The starting design is a 75-residue minibinder that lays two helices against a DUF302 domain-containing protein from Planococcaceae. The first helix rests aromatic side chains on a mostly nonpolar patch of strand and loop, while the second runs alongside and forms a salt bridge with a target helix. Every structure and every effect on binding described here is computed, not measured.

Target sequence: MNTYIKETTKTRNEAIQAIEISLQQAKFGVLWNFDLSAKLEEKGVQPPAPYTVLEVCKPSIAANVLNESLLAGAFLPCKIVVYEEDEVIKIAMPLPTKLMEGFDNERILTEVKEAEQQLIRCIDQAAD

Starting binder, our first baseline: GPSGLSSEEAEAELARLEAELEALQEEAWEKFVNLKEAARNRDRSETKRAVAELEEVMEKQARVRARIMEIRQAQ

Modelled complex:
């Protein structure tokens, strides 16, 4: 599985607020909060479910990764999604270590593994 | 309530703070673009400055979010 997924009893908006708080406490920032389902409705397309994409960043880690490989920037910033599936709210993250393993660069993997571990804790705290 | 704000005043202040968060989000994105540009130029000092600037915007976001939470918890 290349994605970390956690279920929550919170509403989508409550989960977003909780994840923003836990990210802030871990010194990650939210660079973009994109309500994909709302955007689809605006364009006249019925969304399959409530769905928000968060793009999140710890600037020092992002800088270190970019200094190793500009191409790795295609996977930055990290994404966390909050969406409804089967009447349950889920918080999910494509794992940066899986996204970037193909670079075969130990320094990149060390940096993103640290970020990934911190982000998993943020997701767990937000879901709880 | 404990915030010292009426319900109507709390709604107005929350709207102002949410607008400030949106502006800070736009600024954070701009600083992130600057970070990518500094890395593309291979400029180590510019990269450090870009990191510090982005961290500063994130600190401002943290203070605004804390104020929002304080007002919401008081209501």
């Amino acid at each position: 599985m290349n994605t970390y997924i956690k279920e929550t009893t919170k509403t989508r908006n409550e989960a977003i607020q909780a994840i923003e708080i836990s990210l802030q406490q871990a010194k990650f920032g939210v660079l973009w909060n994109f309500d994909l389902s709302a955007k689809l409705e605006e364009k006249g397309v019925q969304p399959p479910a409530p769905y928000t994409v968060l793009e999140v960043c710890k600037p020092s880690i992002a800088a270190n990764v970019l200094n190793e490989s500009l191409l790795a920037g295609a996977f930055l910033p990290c994404k966390i999604v909050v969406y409804e599936e089967d009447e349950v709210i889920k918080i999910a993250m494509p794992l940066p270590t899986k996204l970037m393993e193909g670079f075969d660069n130990e320094r990149i993997l060390t940096e993103v593994k640290e970020a990934e571990q911190q982000l998993i804790r943020c997701i767990d705290q937000a879901a709880d | 309530g404990p915030s010292g704000l009426s319900s109507e005043e709390a709604e107005a202040e929350l709207a102002r703070l949410e607008a400030e968060l949106e502006a800070l989000q736009e600024e954070a994105w701009e600083k992130f673009v600057n970070l990518k540009e500094a890395a593309r130029n291979r400029d180590r000092s510019e990269t450090k400055r870009a990191v510090a600037e982005l961290e500063e915007v994130m600190e401002k976001q943290a203070r605004v979010r804390a104020r929002i939470m304080e007002i919401r918890q008081a209501q």

## Design 1

Binder Phe32 sits against target Leu31, Cys57, Leu76 and Pro77, and binder Val51 against target Pro59. Do F32M and V51Q help or hurt binding?

They are predicted to hurt badly. Met32 keeps only target Leu76, while Gln51 meets target Pro59 and Ser60. A flexible chain probably fills this patch less well than a ring, though either change could contribute.

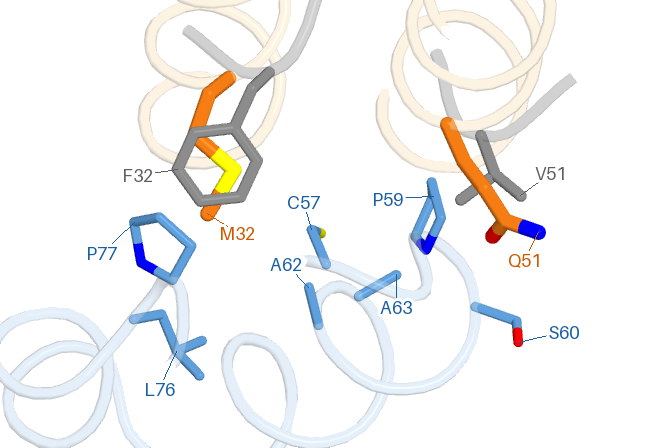
F32M and V51Q near target Cys57, Pro59 and Leu76, with old side chains gray, new ones orange and target residues blue. Each close-up shows one of several predicted models, with close polar atoms joined by dashes; the text follows the consensus of the predictions, so the two can differ.

## Design 2

Binder Met58 touches target Gly29, Cys57 and Pro59, and binder Arg65 forms the salt bridge with target Glu20. Is a design with M58T and R65L worth making for tighter binding?

No, it is expected to bind far worse. Thr58 reaches only target Gly29, and Leu65 touches Glu20 without pairing with its charge. Both losses plausibly matter.

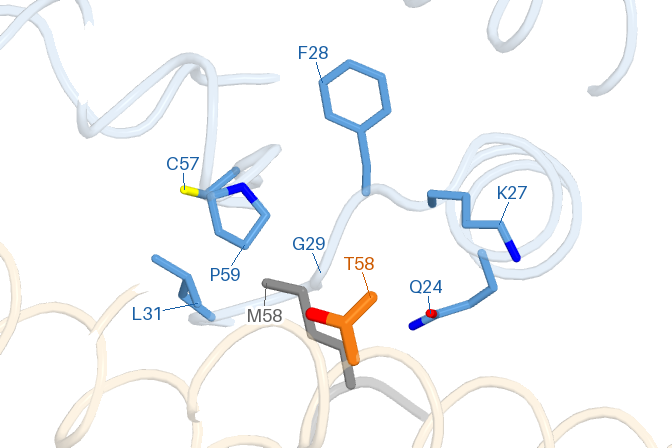
M58T beside target Gly29, Cys57 and Pro59.

## Design 3

Binder Leu54 shares target Pro59 with binder Met58, which also reaches target Gly29 and Cys57. How would L54F with M58I fare?

Better than the baseline, the prediction says, so both changes carry forward. Phe54 spans target Leu31, Cys57 and Pro59, and Ile58 meets target Phe28, Gly29 and Pro59. Binder Gln61 gains a hydrogen bond to target Gln24. Fuller nonpolar packing is a likely reason, with credit belonging to the pair.

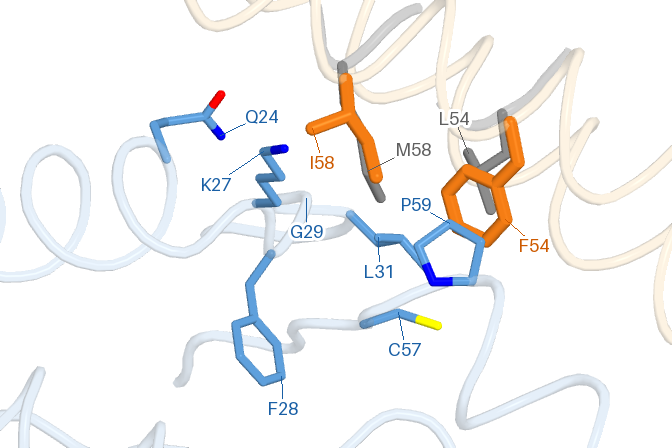
L54F and M58I near target Phe28, Leu31, Cys57 and Pro59.

## Design 4

Binder Ile58 now lies on target Phe28, Gly29 and Pro59, while binder Arg72 only grazes target Gln17. Would I58F and R72K hold the target more firmly?

No, the modelled hold is much weaker. Phe58 adds target Leu31 and Lys72 stays peripheral, but binder Gln61 and Ala62 lose their hydrogen bonds to target Gln24. The bulky ring may nudge the helix out of position.

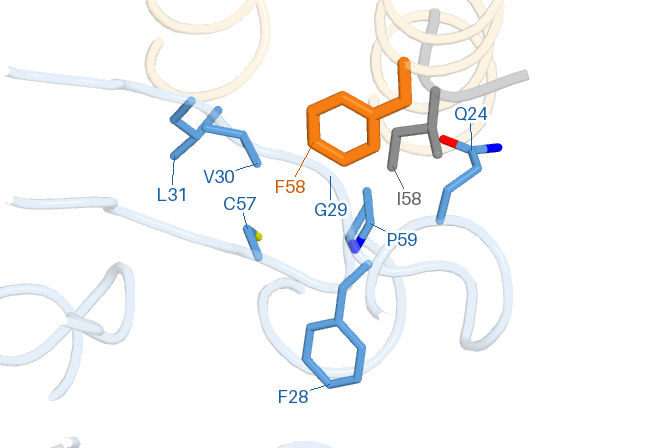
I58F among target Gln24, Phe28, Leu31 and Pro59.

## Design 5

Binder Arg40 leans on target Leu70. How does R40Q affect the bound state when paired with I58F, again over target Phe28, Gly29 and Pro59?

It is predicted to be strongly destabilised, and no reliable arrangement emerges to inspect. Two poor designs now share Phe58, which casts suspicion on that ring without isolating it.

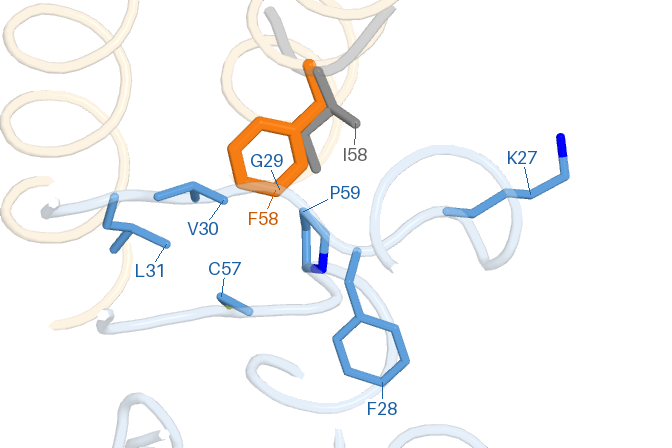
I58F beside target Phe28, Gly29 and Pro59.

## Design 6

Binder Gln25 rests on target Leu31 and Trp32, and binder Val51 on target Pro59. What do Q25L and V51A do to affinity?

They reduce predicted affinity. Leu25 shifts to target Val30 and Leu31, while Ala51 scarcely reaches target Pro59 and Ala63. The cost may come from thinner packing at 51, the lost polar group at 25, or both.

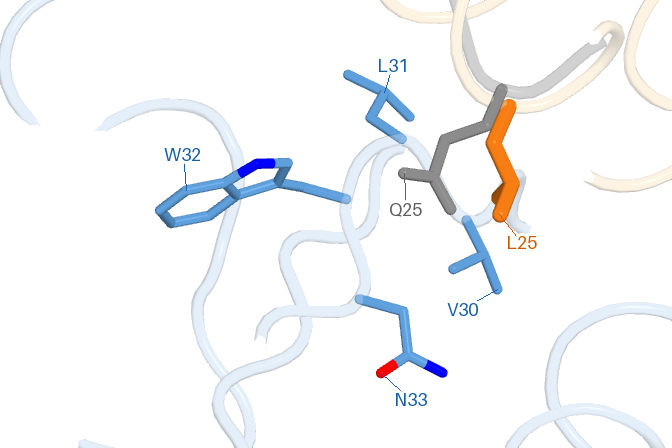
Q25L along target Val30, Leu31 and Trp32.

## Design 7

Binder Phe32 covers target Leu31, Cys57, Leu76 and Pro77, whereas Arg42, in the binder's loop, has no lasting partner. Do F32N and R42M help or hurt?

They hurt computed binding severely, leaving the binder's placement uncertain. Asn32 is the likelier cause, since a small polar amide is a poor match for a greasy patch.

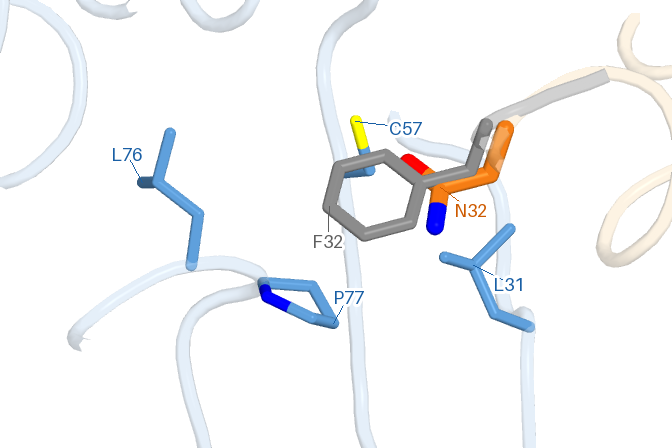
F32N facing target Leu31, Cys57, Leu76 and Pro77.

## Design 8

Binder Leu35 contacts target Ala62 and Ala63, and binder Lys36 lies along target Leu66. Is the L35K and K36T design worth synthesizing?

No, its predicted binding is far worse, and the complex is too uncertain to read contacts from. Lys35 may bring a charge against nonpolar surface, and threonine lacks the reach of the lysine it replaces.

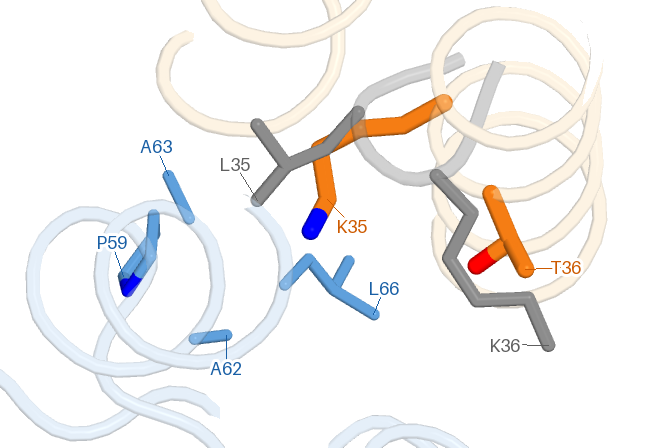
L35K and K36T near target Ala62, Ala63 and Leu66.

## Design 9

Return to binder Gln25, on target Leu31 and Trp32, and binder Val51, on target Pro59. How would Q25N with V51A compare with the baseline?

It is expected to fare far worse. Asn25 only brushes target Val30 and Leu31, Ala51 still meets target Pro59, and binder Gln61 loses its bond to target Gln24. Design 6 also has V51A, so asparagine appears poorer than leucine at 25, perhaps because it packs less against the strand.

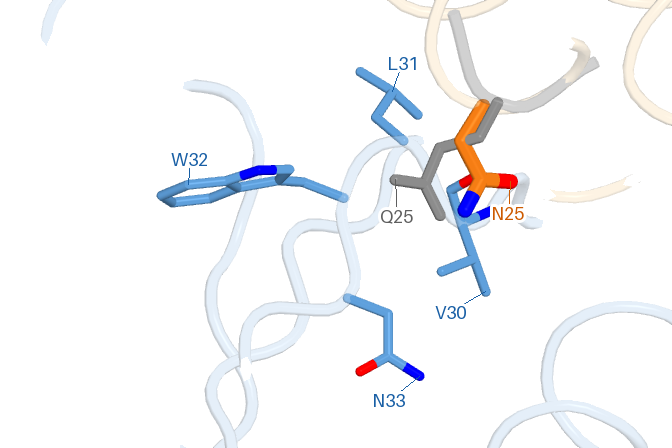
Q25N alongside target Val30, Leu31 and Trp32.

## Design 10

Binder Phe32 bridges target Leu31, Cys57, Leu76 and Pro77, while binder Arg65 pairs with target Glu20 and touches target Gln24. Would F32I and R65L give a firmer grip?

No, the predicted grip is much looser. Ile32 loses target Cys57 and Leu76, Leu65 gives up the salt bridge, and binder Ala62 loses its backbone bond to target Gln24. Reduced coverage and an unpartnered charge probably both count.

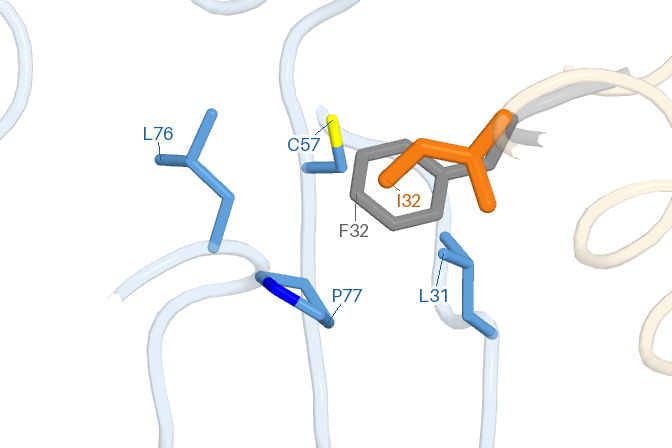
F32I beside target Leu31, Cys57, Leu76 and Pro77.

## Design 11

Binder Gln25 touches target Leu31 and Trp32, and binder Ala62 makes a backbone hydrogen bond to target Gln24. What do Q25Y and A62G do to the bound state?

They are predicted to stabilise it, and both join the baseline. Tyr25 lies across target Val30, Leu31 and Asn33 and hydrogen-bonds to target Glu20. Gly62 keeps the backbone bond to Gln24, while binder Ile58 gains one and binder Gln61 loses its bond there. Tyrosine plausibly suits the site by combining a broad ring with a polar tip, although glycine may contribute.

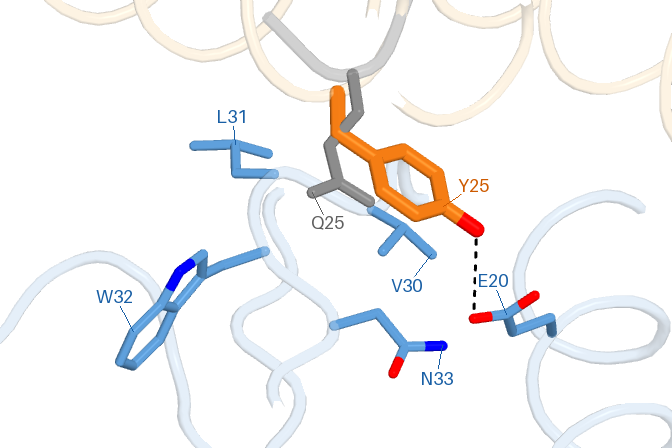
Q25Y near target Glu20, Val30, Leu31 and Asn33.

## Design 12

Binder Trp29 contacts target Leu31 and Pro77 and hydrogen-bonds to the Leu31 backbone. Binder Glu59 just skims target Gln24. What do W29Y and E59D do to affinity?

They leave computed affinity about the same, so the baseline stays. Tyr29 retains only the Leu31 packing, and Asp59 remains marginal. Tryptophan's extra contacts therefore seem dispensable.

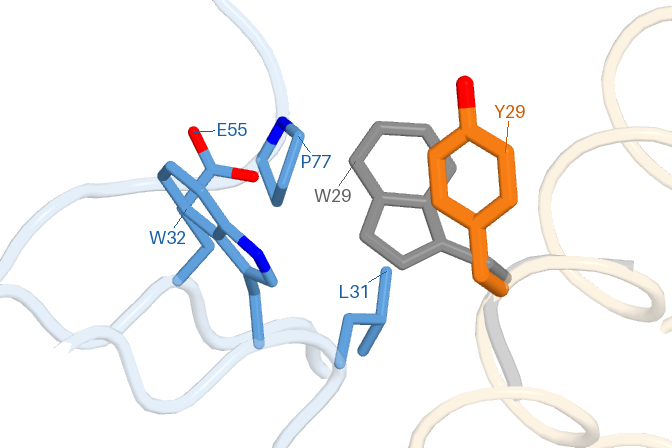
W29Y next to target Leu31, Trp32 and Pro77.

## Design 13

Binder Glu55 rests on target Pro59, and binder Gln61 now hydrogen-bonds to the backbone of target Val30. Do E55V and Q61L help or hurt?

They hurt predicted binding greatly, and no trustworthy pose results. Leucine's side chain cannot make that hydrogen bond, which is a possible cause, but the effect of Val55 cannot be separated.

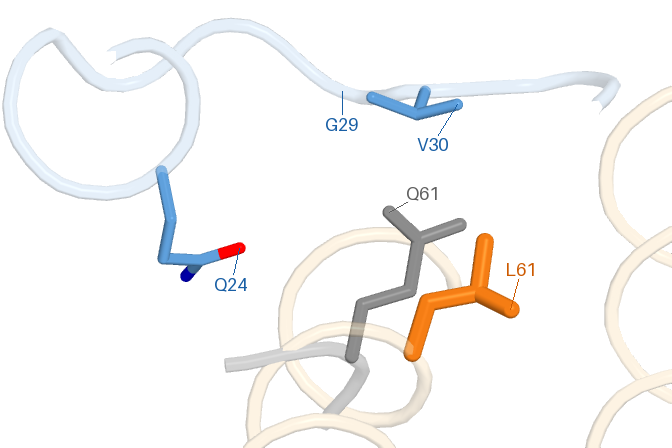
Q61L near target Gln24, Gly29 and Val30.

## Design 14

Binder Phe54 covers target Leu31, Cys57 and Pro59, while binder Glu59 hardly reaches target Gln24. Are F54I and E59Y worth making?

No, binding is expected to be much weaker. Ile54 keeps only target Pro59, Tyr59 finds no stable partner, and binder Tyr25 loses target Leu31. Together with design 3, this suggests that the ring at 54 matters.

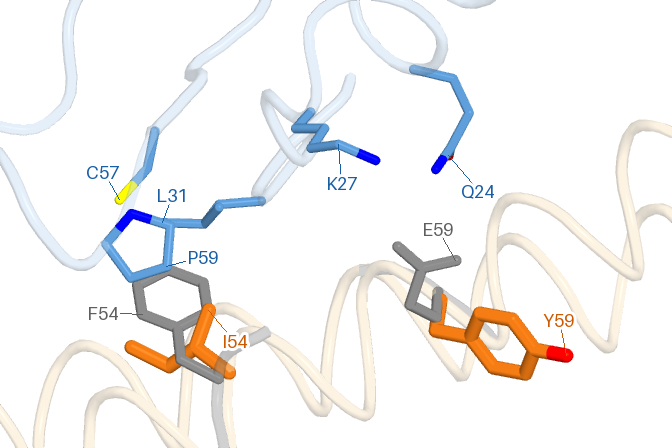
F54I and E59Y with target Gln24, Leu31, Cys57 and Pro59.

## Design 15

Binder Trp29 touches target Leu31 and Pro77, while binder Arg65 pairs with target Glu20 and hydrogen-bonds to target Gln24. How would the binder fare with W29R and R65N?

It is predicted to do better, and becomes the baseline. Arg29 preserves both the packing and the backbone hydrogen bond with target Leu31, and Asn65 hydrogen-bonds to target Glu20. Binder Tyr25 gains packing on Glu20 and a hydrogen bond to target Asn33. This polar network may outweigh the lost salt bridge and other dropped contacts, though neither change is tested alone.

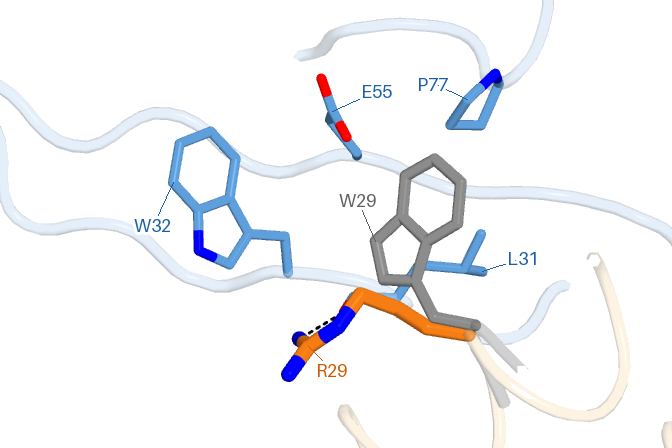
W29R beside target Leu31, Trp32 and Pro77.

## Design 16

Binder Arg29 bonds to the backbone of target Leu31, and binder Asn65 to target Glu20. Would R29Y and N65I hold on more firmly?

No, less firmly in the prediction. Tyr29 and Ile65 touch the same partners without hydrogen bonds, and binder Tyr25 loses its recent gains. Since Tyr29 is tolerated in design 12, the nonpolar Ile65 beside a carboxylate is the stronger suspect.

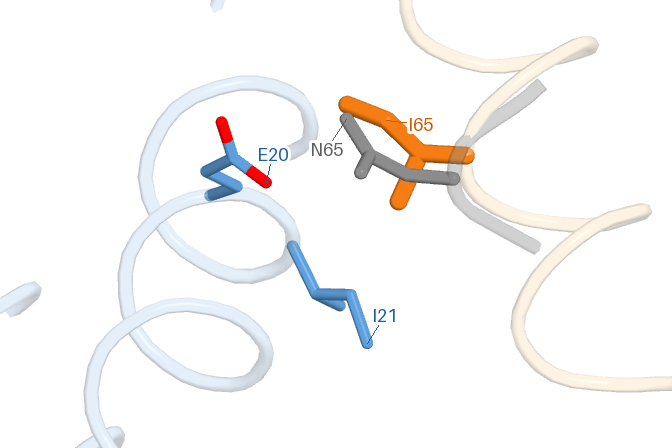
N65I next to target Glu20 and Ile21.

## What the target wants

Design 15 is the best overall. It carries Q25Y, W29R, L54F, M58I, A62G and R65N, and is predicted to bind far better than the start, with a confidently modelled interface.

Final binder: GPSGLSSEEAEAELARLEAELEALYEEAREKFVNLKEAARNRDRSETKRAVAEFEEVIEKQGRVNARIMEIRQAQ

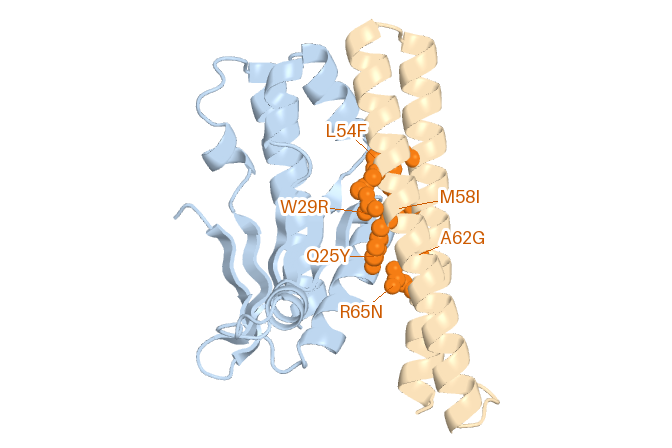
The final complex, with the target pale blue, the binder pale orange and side chains that differ from the start as orange spheres.

The predictions favor an aromatic core, with binder Phe32 and Phe54 sharing target Leu31 and Cys57 and extending to target Leu76, Pro77 and Pro59. Around Pro59 they favor medium-sized nonpolar side chains, namely binder Leu35, Val51 and Ile58.

Beside that core, they favor side chains that can hydrogen-bond: binder Tyr25 to target Glu20 and Asn33, binder Arg29 and Gln61 to the target strand's backbone, and binder Asn65 to target Glu20. Position 29 tolerates some variety, and position 65 seems to need polarity more than positive charge.

They disfavor removing the rings at binder positions 32 and 54, threonine or phenylalanine at 58, lysine at 35, leucine or asparagine at 25, and nonpolar residues at 61 or 65. Because the changes all come in pairs, these preferences are inferences, firmest where several designs agree.